Designing a minibinder against a (p)ppGpp synthase/hydrolase from Variovorax

The target is the bifunctional (p)ppGpp synthase/hydrolase RelA from an unclassified Variovorax, possibly just one domain of it. Enzymes of this family make and break down the bacterial alarm signal (p)ppGpp. The target's sequence: MTTSAFNHLRFDAPVPEEAVVAARAFAIKAHGDQVYGDKSYVEGHLDRVEALVRFYKLPNFFRVGAYLHDTLEDTAVTQEELAQSFGVDIGDMVDCVSGFGETRRERNEDIVGKLQHNPQYVPLKLLDRLANVEACVEEGKLEFLPMYRKEMPMYYGLFSAAYPEAYARLCRALNW

The binder is a small protein of 63 residues, and it begins as this starting design: MSEDLRLLQAALEAGDYDAAFNIIERIGKRPGSLSSDEDRALHAELVDRIVEEDKRPEGLFAQ

Backbone model:
């Protein structure tokens, strides 16, 4: 169990830099040997999402979310563990951007449904998608771009409303 | 030929792009899933097909 020093983070309150450092450390432990291409999952993906959060000047709450956003999908971490370590609001945000279902379509539909009821968390999913798409472009992983483009109809309304500038960047990266 | 590649090829022949992307995602998540030169070449061919079909005016779906 990680320390509970940050078990009270709230969406509408300041989040200290130390909580972001703790979230990164938590993600390193949770993702273990998981990779993203030829890099660790943290270096290859999570750091990129967190850098986008900083670039778009979103609150530190989202930097914590960036490091934790795949823990429910990819690791043994539970929403209860996230809440105990970082607070209920962090657990809720990560759940909203985590898709559960047997197929990719079902998982995306699950995420869209949760984000429709929690639109304050849409920026995290938007920047997650942008990081994935930009990595695919940079690394020449052409098989994934058609997939992300096919998914845009279900997300574009949420994304464009949440952060038009980042949405426009995503559209340019997808040639959508 | 690996089973994932057989399934991917069948999905593309059927025009079932949801199934194709489930398989593409699965291949991408499994290190070493394409172990032979023949499998890597077939995978590249199937990727080229989906990229070219995505360039059509309607893309990969009838929307």
């Amino acid at each position: 169990m990680t320390t509970s020093a940050f078990n009270h983070l709230r969406f509408d309150a300041p989040v200290p830099e130390e909580a972001v450092v703790a979230a990164r450390a938590f993600a390193i432990k949770a993702h273990g040997d998981q990779v993203y291409g030829d890099k660790s999952y943290v270096e290859g993906h999570l750091d990129r999402v967190e850098a986008l959060v900083r670039f778009y000047k979103l609150p530190n709450f989202f930097r914590v979310g960036a490091y934790l956003h795949d823990t429910l999908e990819d690791t043994a971490v539970t929403q209860e563990e996230l809440a105990q370590s970082f607070g209920v609001d962090i657990g809720d945000m990560v759940d909203c951007v985590s898709g559960f279902g047997e197929t990719r379509r079902e998982r995306n539909e699950d995420i869209v449904g949760k984000l429709q009821h929690n639109p304050q968390y849409v920026p995290l999913k938007l920047l997650d998608r942008l990081a994935n798409v930009e990595a695919c472009v940079e690394e020449g992983k052409l098989e994934f771009l058609p997939m992300y483009r096919k998914e845009m109809p279900m997300y574009y309304g949420l994304f464009s409303a949440a952060y038009p500038e980042a949405y426009a960047r995503l559209c340019r990266a997808l040639n959508w | 030929m690996s089973e994932d590649l057989r399934l991917l090829q069948a999905a593309l022949e059927a025009g079932d792009y949801d199934a194709a992307f489930n398989i593409i995602e699965r291949i991408g998540k499994r290190p070493g899933s394409l172990s032979s030169d023949e499998d890597r070449a077939l995978h590249a061919e199937l990727v080229d097909r989906i990229v070219e079909e995505d360039k059509r005016p309607e893309g990969l779906f009838a929307q």

Let us look at how it sits. Helix 2 of the binder lies against a strongly positive stretch of the target. There the binder's Asp18 forms salt bridges with the target's Arg105 and Lys150, and its Glu25 does the same with Arg104 and Arg107. The side chain of the binder's Asn22 hydrogen-bonds to the backbone of Arg104. Between these polar contacts, the binder's Phe21 packs on the target's Pro146, Met147 and Lys150, and its Ile24 on Glu143 and Phe144. Helix 3 adds Val47 on Glu143, Val51 on Leu142, and Asp54, which pairs with Arg149. Near the end of the chain, Phe61 rests on Lys150 and Pro153.

Every structure and every outcome described here is computed; nothing has been measured, and whether any of these designs really binds is unknown. Each trial changes the working design, meaning the best one so far, and is compared with it.

Start with E25D + V51I. The binder's Glu25, in helix 2, pairs with the target's Arg104 and Arg107; its Val51, in helix 3, packs on Leu142. Does this pair of changes undermine what the working design already does well against the target?

Prediction: No, it keeps pace, and the working design stays as it was. Asp25 holds both salt bridges and Ile51 still packs on Leu142, while Ile24 loses Glu143 and Asp54 loses its packing on Arg149. The likely reason for the tie is that each change preserves the character of the side chain, acidic in one case and greasy in the other.

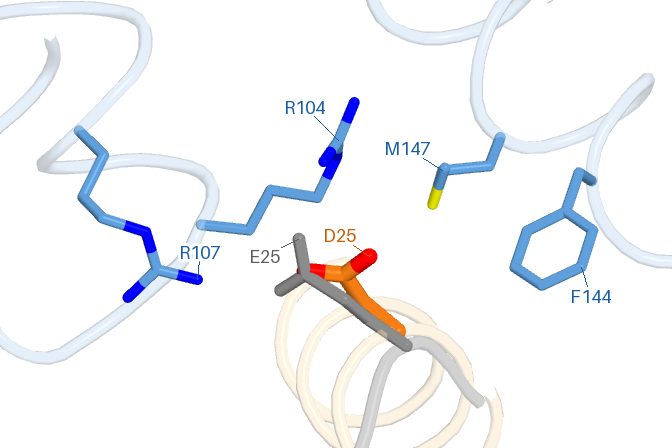
E25D in close-up, with the old side chain gray, the new one orange, and the target's Arg104, Arg107, Phe144 and Met147 blue. Throughout, dashed lines are the polar contacts of just the one model drawn; some don't hold up in repeat predictions, and the text doesn't count them.

Now E25R + F61L. The same Glu25 becomes a positive residue, and Phe61, in the closing loop, gives up the ring that rests on the target's Lys150 and Pro153. I'd be much obliged if you could tell me whether this improves the binder's affinity for the target.

Prediction: No, affinity drops, and by a large margin; the working design is kept. The model no longer finds a placement it trusts, so there are no new contacts to read. Arg25 would put a positive charge beside two target arginines, which plausibly repels, but the trial cannot separate that from the loss of the ring.

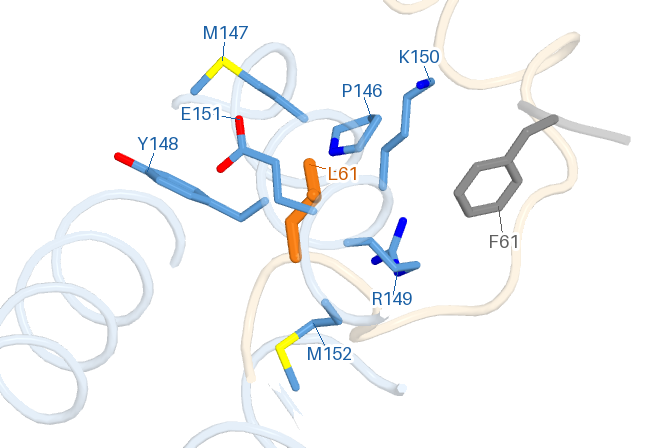
F61L laid onto the earlier design's pose, near the target's Pro146, Arg149 and Lys150.

Next, Y17R + V51I. The binder's Tyr17, in helix 2, packs on the target's Lys150, and Val51 again sits on Leu142. True or false: this variant would outperform the working design in binding the target.

Prediction: False, the two would tie, so neither change is carried forward. Arg17 still packs on Lys150 despite the like charge, and Ile51 keeps Leu142. Ile50 gains Glu143 while Ile24 loses it; Phe61 moves from Lys150 to Pro146, and Asp54 no longer packs on Arg149. These gains and losses perhaps roughly cancel.

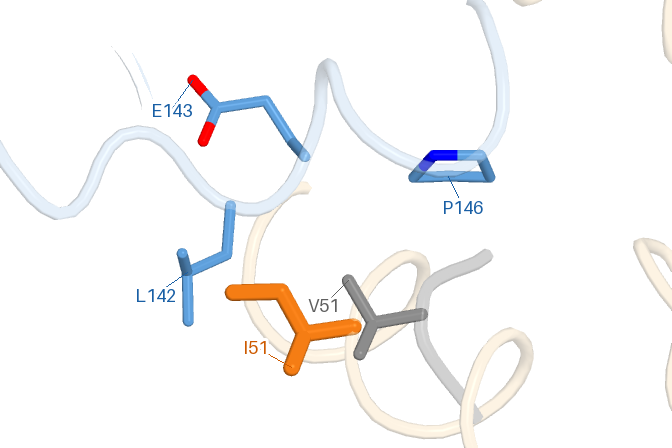
V51I in close-up, beside the target's Leu142, Glu143 and Pro146.

Consider E25P + L60E. Glu25 is the helix 2 residue paired with the target's Arg104 and Arg107. Leu60, in the closing loop, makes only slight contact with Pro146 and Lys150. Can you tell me, please, whether binding to the target gets worse or better?

Prediction: Worse, most likely, and far worse; the working design stands. The model cannot place this variant with confidence. Proline fits poorly inside a helix and carries no charge to offer the arginines, a likely problem, though L60E may share the blame.

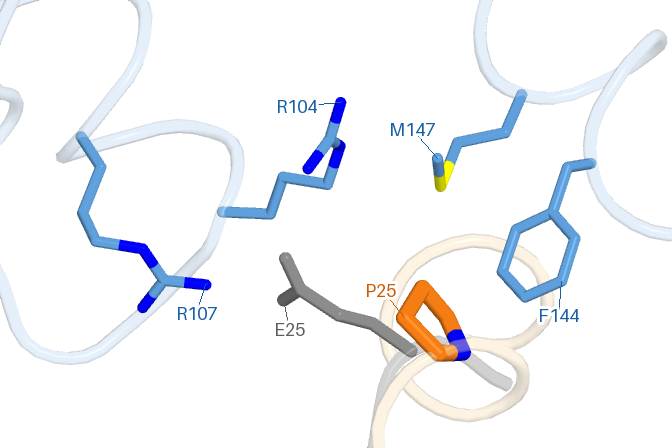
E25P laid onto the earlier design's pose, near the target's Arg104, Arg107 and Phe144.

Then D54R + F61L. The binder's Asp54, in helix 3, packs on the target's Pro146 and Arg149 and forms a salt bridge with Arg149. Phe61 packs on Lys150 and Pro153. Does the pair undermine what the working design already does well?

Prediction: Yes, it undermines it badly, and the design is left unchanged. Again no trustworthy placement emerges. Arg54 would set a positive charge against Arg149 where a negative one had been, which probably hurts; how much F61L adds is not separable here.

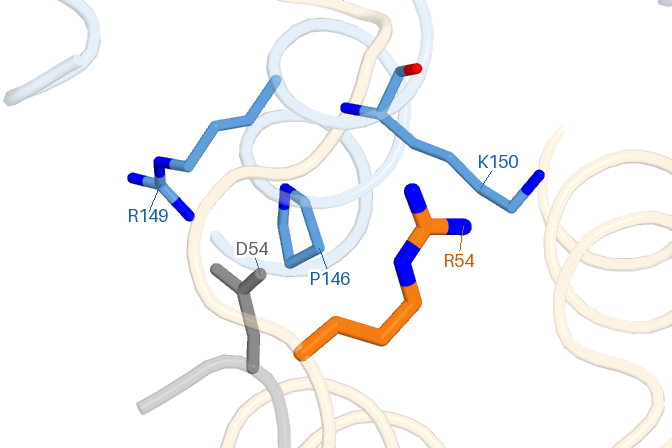
D54R laid onto the earlier design's pose, near the target's Pro146, Arg149 and Lys150.

What of V51A + Q63A? Val51 packs on the target's Leu142, whereas Gln63, the last residue, has no steady contact with the target. I'd be much obliged if you could tell me whether affinity improves.

Prediction: No, affinity drops, far below that of the working design, which is retained. The predicted complex loses its definition. Alanine offers less greasy surface to Leu142 than valine does, which may contribute, but the known contacts do not fully explain so large a fall.

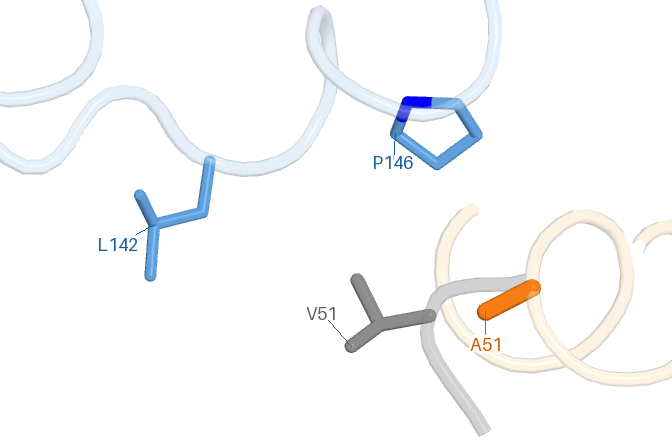
V51A in close-up, beside the target's Leu142 and Pro146.

Take Q9R + N22D. Gln9, in helix 1, has no steady contact with the target. Asn22, in helix 2, packs on the target's Thr103, and its side chain hydrogen-bonds to the backbone of Arg104. True or false: this variant would outperform the working design.

Prediction: True, it would outperform it, and both changes are carried forward. Asp22 keeps both of Asn22's contacts, Arg9 still touches nothing steadily, and Leu60 now packs on Lys150. A negative charge close to the target's arginines is a plausible source of the gain, though Q9R came along with it.

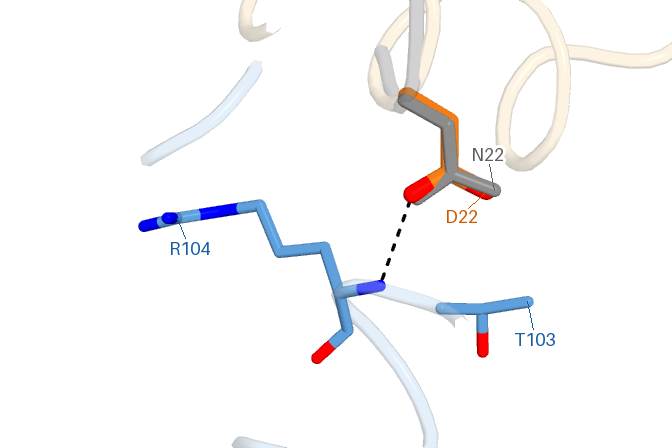
N22D in close-up, beside the target's Thr103 and Arg104.

On this new working design, try D18V + L60E. The binder's Asp18, in helix 2, forms salt bridges with the target's Arg105 and Lys150, and Leu60 packs on Lys150. Does binding to the target get worse or better, please?

Prediction: Worse, most likely, by a wide margin, so the working design remains. No confident arrangement survives. Valine has no charge with which to answer Arg105 and Lys150, a likely part of the trouble, but L60E is present too.

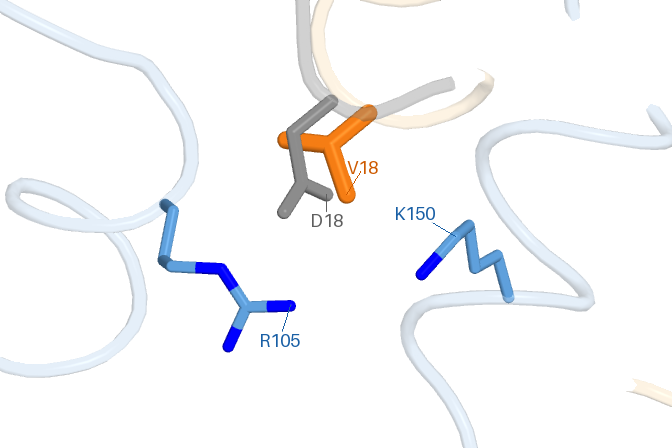
D18V laid onto the earlier design's pose, near the target's Arg105 and Lys150.

Here is E25D + D54A. Glu25 pairs with the target's Arg104 and Arg107; Asp54 packs on Pro146 and Arg149 and pairs with Arg149. Does this undermine what the working design already does well?

Prediction: Yes, it undermines it severely, and neither change is kept. The binder shifts on the target. Asp25 only grazes Phe144, and Ala54 keeps Pro146 but not Arg149. Asp22 gains a salt bridge with Arg107, and Lys29 gains one with Asp74 and a backbone hydrogen bond with Val35. Phe21 loses Pro146 and Lys150, and Asp22 loses Thr103. Losing the charge partner for Arg149 may weigh heavily.

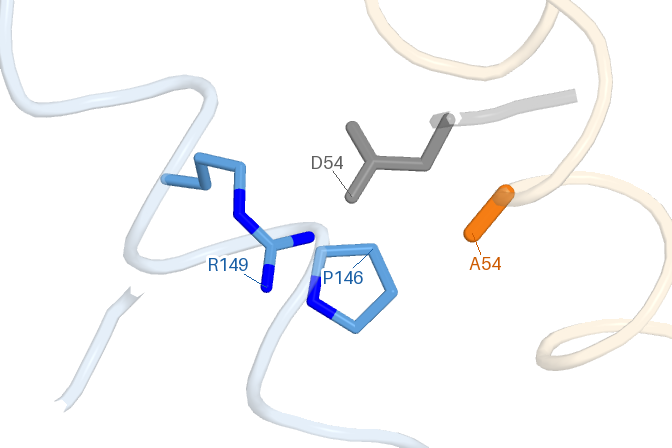
D54A in close-up, beside the target's Pro146 and Arg149.

Now I24L + E25D. Ile24, in helix 2, packs on the target's Glu143 and Phe144, and its neighbor Glu25 pairs with Arg104 and Arg107. I'd be much obliged if you could tell me whether the affinity of this binder improves.

Prediction: Yes, affinity improves, and both changes join the working design. The pose shifts again: Leu24 packs on Phe144, and Asp25 barely meets that same residue. Asp22 gains a salt bridge with Arg107, while Gly28 and Lys29 form backbone hydrogen bonds with the target's Gly37 and Val35. In exchange, Asp18 loses Arg105, and Phe21 loses Pro146 and Lys150. Asp22 taking over Arg107 may help, but the contacts do not settle the matter.

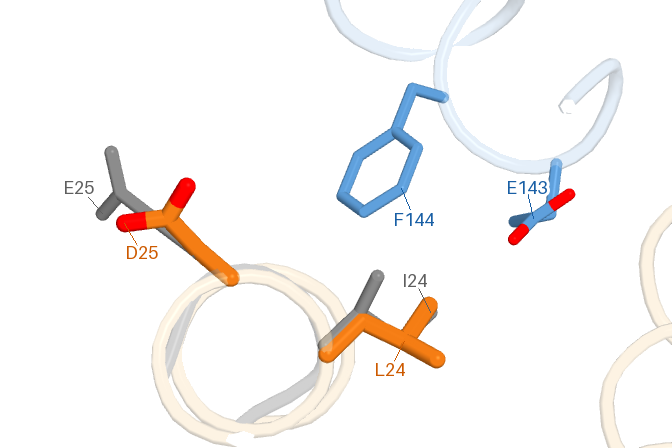
I24L and E25D, with the old binder laid onto the new pose, near the target's Glu143 and Phe144.

Try R30L + L60F. Arg30, in the loop after helix 2, touches the target's Val35 only lightly, and Leu60 now packs on Pro146. True or false: this variant would outperform the working design.

Prediction: False, it would underperform, and by a lot; the working design stays. Neither Leu30 nor Phe60 makes steady contact. Also gone are the Gly28 backbone bond with Gly37 and the packing of Lys29 on Tyr41 and of Pro31 on Asp33. Phenylalanine is bulkier than leucine and may not fit where Leu60 sat, though this hardly accounts for the whole drop.

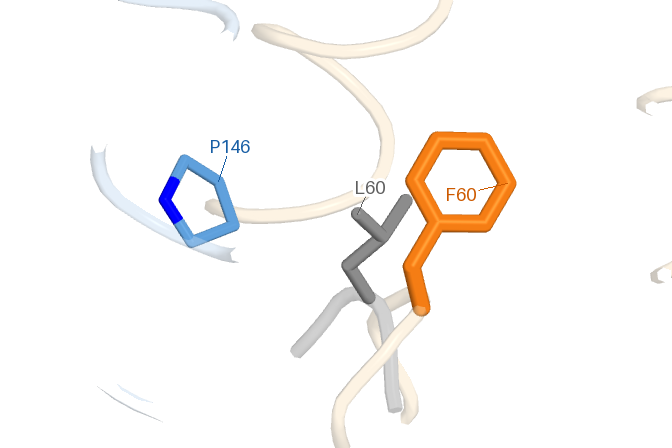
L60F in close-up, beside the target's Pro146.

Next comes D22Q + D54W. Asp22 has its salt bridge with the target's Arg107; Asp54 packs on Pro146 and pairs with Arg149. Can you tell me, please, whether binding gets worse or better?

Prediction: Worse, most likely, and plainly so; neither change is adopted. The side chain of Gln22 hydrogen-bonds to the backbone of Arg104, and Trp54 packs on Leu145, Pro146 and Arg149. Phe21 gains Pro146, Phe61 gains a hydrogen bond from its backbone to Arg149, and Gln63 packs on Trp176. Gly28, Lys29 and Pro31 lose contacts with Gly37, Tyr41 and Val35. The added packing perhaps fails to repay two lost salt bridges.

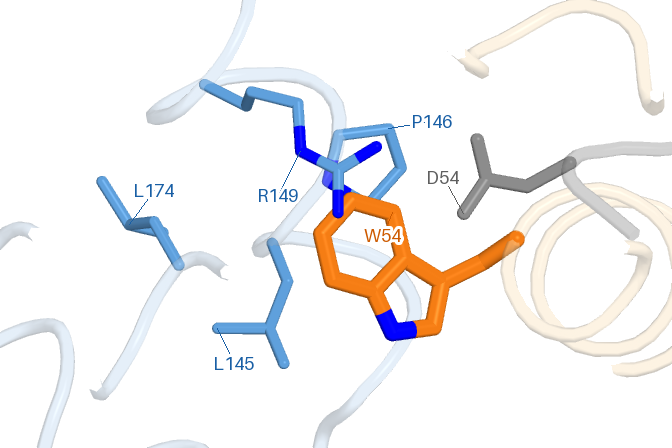
D54W in close-up, beside the target's Leu145, Pro146, Arg149 and Leu174.

Then I50A + L60E. Ile50, in helix 3, packs on the target's Glu143, and Leu60 packs on Pro146. Does this pair undermine what the working design already does well?

Prediction: Yes, it undermines it, with a large loss, and the working design is unchanged. The model is left without a convincing pose. Both changes give up greasy surface, a likely handicap, but their effects cannot be told apart.

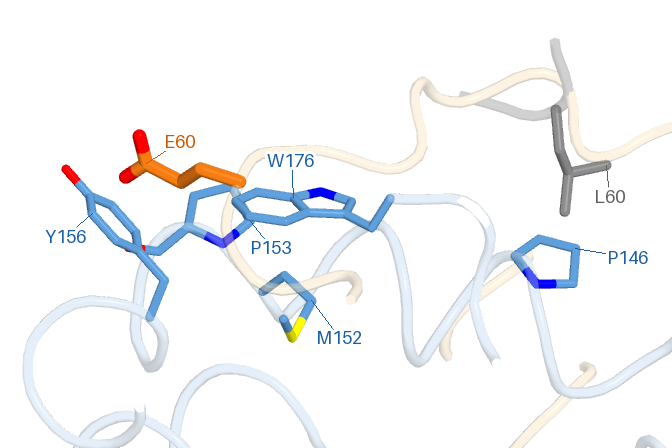
L60E laid onto the earlier design's pose, near the target's Pro146, Pro153 and Trp176.

Look at E13D + R30N. Glu13, in helix 1, has no steady contact with the target, and Arg30 only brushes Val35. I'd be much obliged if you could tell me whether affinity improves.

Prediction: Yes, affinity improves, and the working design takes up both changes. Neither new residue touches the target steadily, yet the pose shifts. Asp18 regains Arg105, and Phe21 regains Pro146 and Lys150, while Gly28 and Lys29 lose their backbone bonds with Gly37 and Val35, and Lys29 leaves Tyr41. The recovered helix 2 contacts may explain the gain; which change prompts them is unclear.

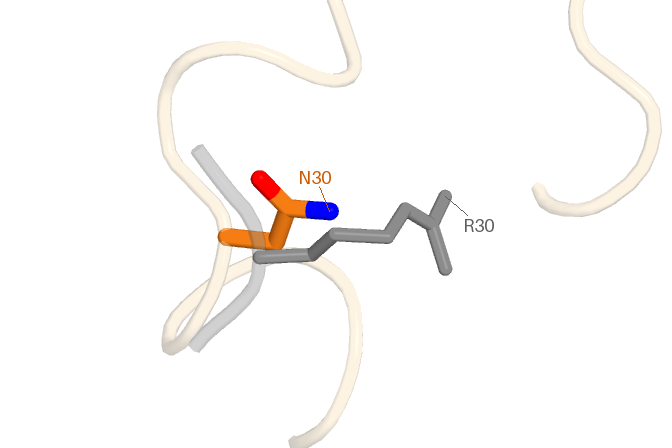
R30N, with the old binder laid onto the new pose, where no target residue lies close enough to be drawn.

Consider F21Y + L24F. Phe21 packs on the target's Pro146, Met147 and Lys150, and Leu24 on Glu143 and Phe144, both from helix 2. True or false: this variant would outperform the working design.

Prediction: False, it would underperform, falling far behind, and the working design holds. Its placement cannot be trusted. Tyrosine brings a polar hydroxyl to a largely greasy contact, which may be unwelcome, but the larger ring at position 24 is an equally open suspect.

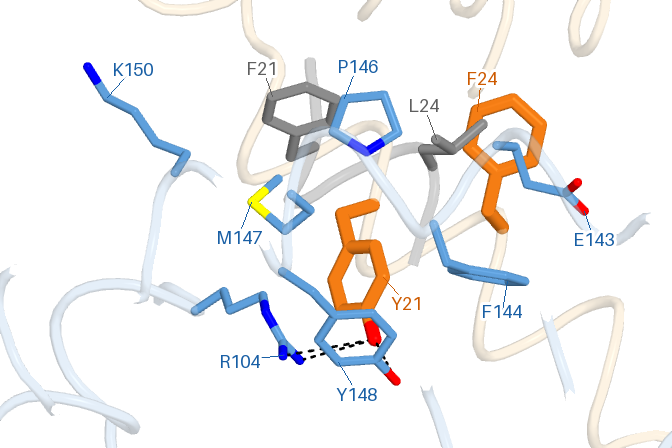
F21Y and L24F in close-up, near the target's Glu143, Phe144, Pro146, Met147 and Lys150.

Now I23V + V47T. Ile23, in helix 2, has no steady contact with the target; Val47, in helix 3, packs on Glu143. Does binding get worse or better, please?

Prediction: Better, most likely, and both changes are carried forward. Thr47 still packs on Glu143. Elsewhere, Asp18 loses Arg105, Leu60 loses Pro146, and Phe61 loses Lys150, so the contact changes do not explain the gain. Threonine, similar in size to valine but more polar, may simply sit more comfortably beside a charged glutamate.

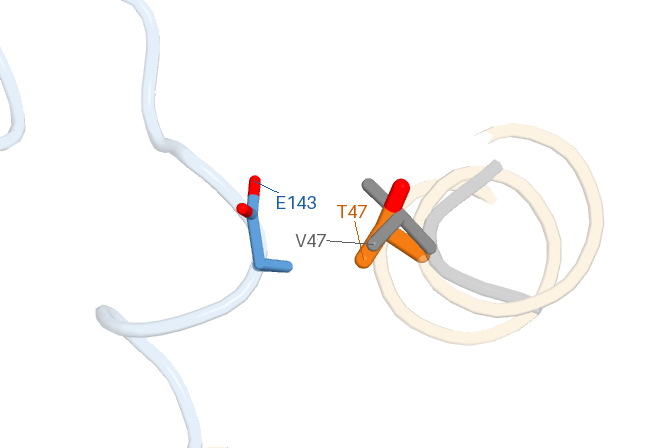
V47T in close-up, beside the target's Glu143.

Finally, D22H + Q63M. Asp22 packs on the target's Thr103 and Arg104, its side chain hydrogen-bonds to the backbone of Arg104, and it pairs with Arg107. Gln63 lightly touches Trp176. Does this undermine what the working design already does well?

Prediction: Yes, it undermines it, and the fall is large; both changes are dropped. No reliable pose remains. Histidine lacks aspartate's negative charge, so the pairing with Arg107 is probably lost, though Q63M is not cleared.

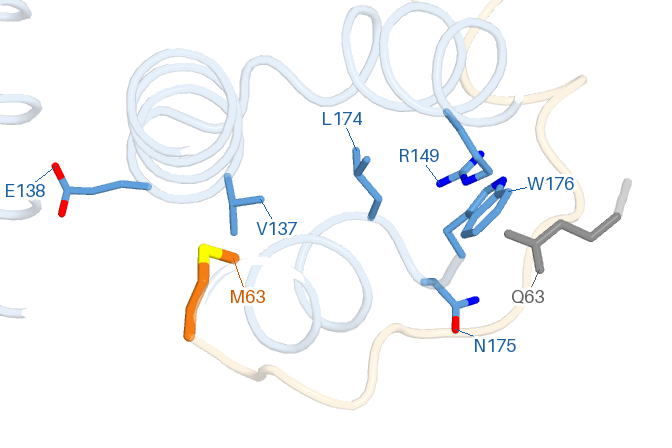
Q63M laid onto the earlier design's pose, near the target's Arg149, Leu174 and Trp176.

The overall best is therefore the design that took up I23V + V47T, predicted to bind far better than the start. Its sequence: MSEDLRLLRAALDAGDYDAAFDVLDRIGKNPGSLSSDEDRALHAELTDRIVEEDKRPEGLFAQ

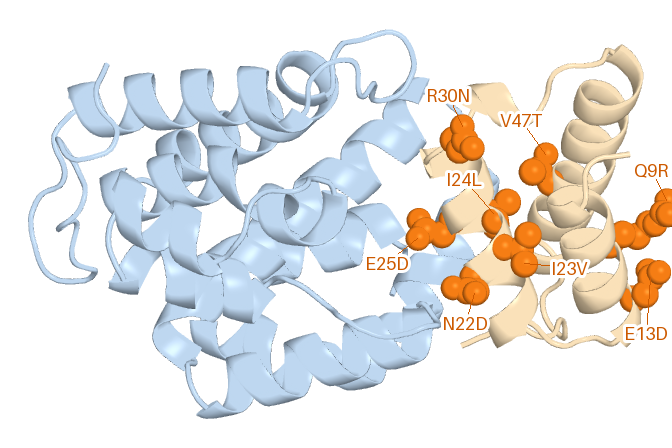
The whole final complex, target pale blue and binder pale orange, with the side chains that differ from the start shown as orange spheres.

What does this target want from a binder? The predictions favor acids facing its positive patch. In the final model, the binder's Asp18 pairs with Lys150, Asp22 with Arg107, Asp25 with Arg104, and Asp54 with Arg149. Every trial that removes the acid at 18, 22 or 54 does worse. Position 25 accepts glutamate or aspartate, while arginine and proline there accompany large losses.

Between the acids, the predictions favor greasy side chains that fit: Phe21 on Pro146, Met147 and Lys150, Leu24 on Glu143 and Phe144, Ile50 on Glu143, and Val51 on Leu142 and Glu143. Isoleucine does no visible harm at 51, whereas alanine at 50 or 51 comes with a steep fall. Threonine suits 47, beside Glu143. Phe61 looks worth keeping, and so does Leu60, where neither glutamate nor phenylalanine fares well.

What to avoid, then, is positive charge opposite Arg104, Arg107 or Arg149, proline within helix 2, and shrunken greasy contacts. Arg17 near Lys150 is tolerated, so the rule about charge is not absolute. And since every trial joins two changes, each of these lessons is a leaning of the predictions, not a verdict on a single residue.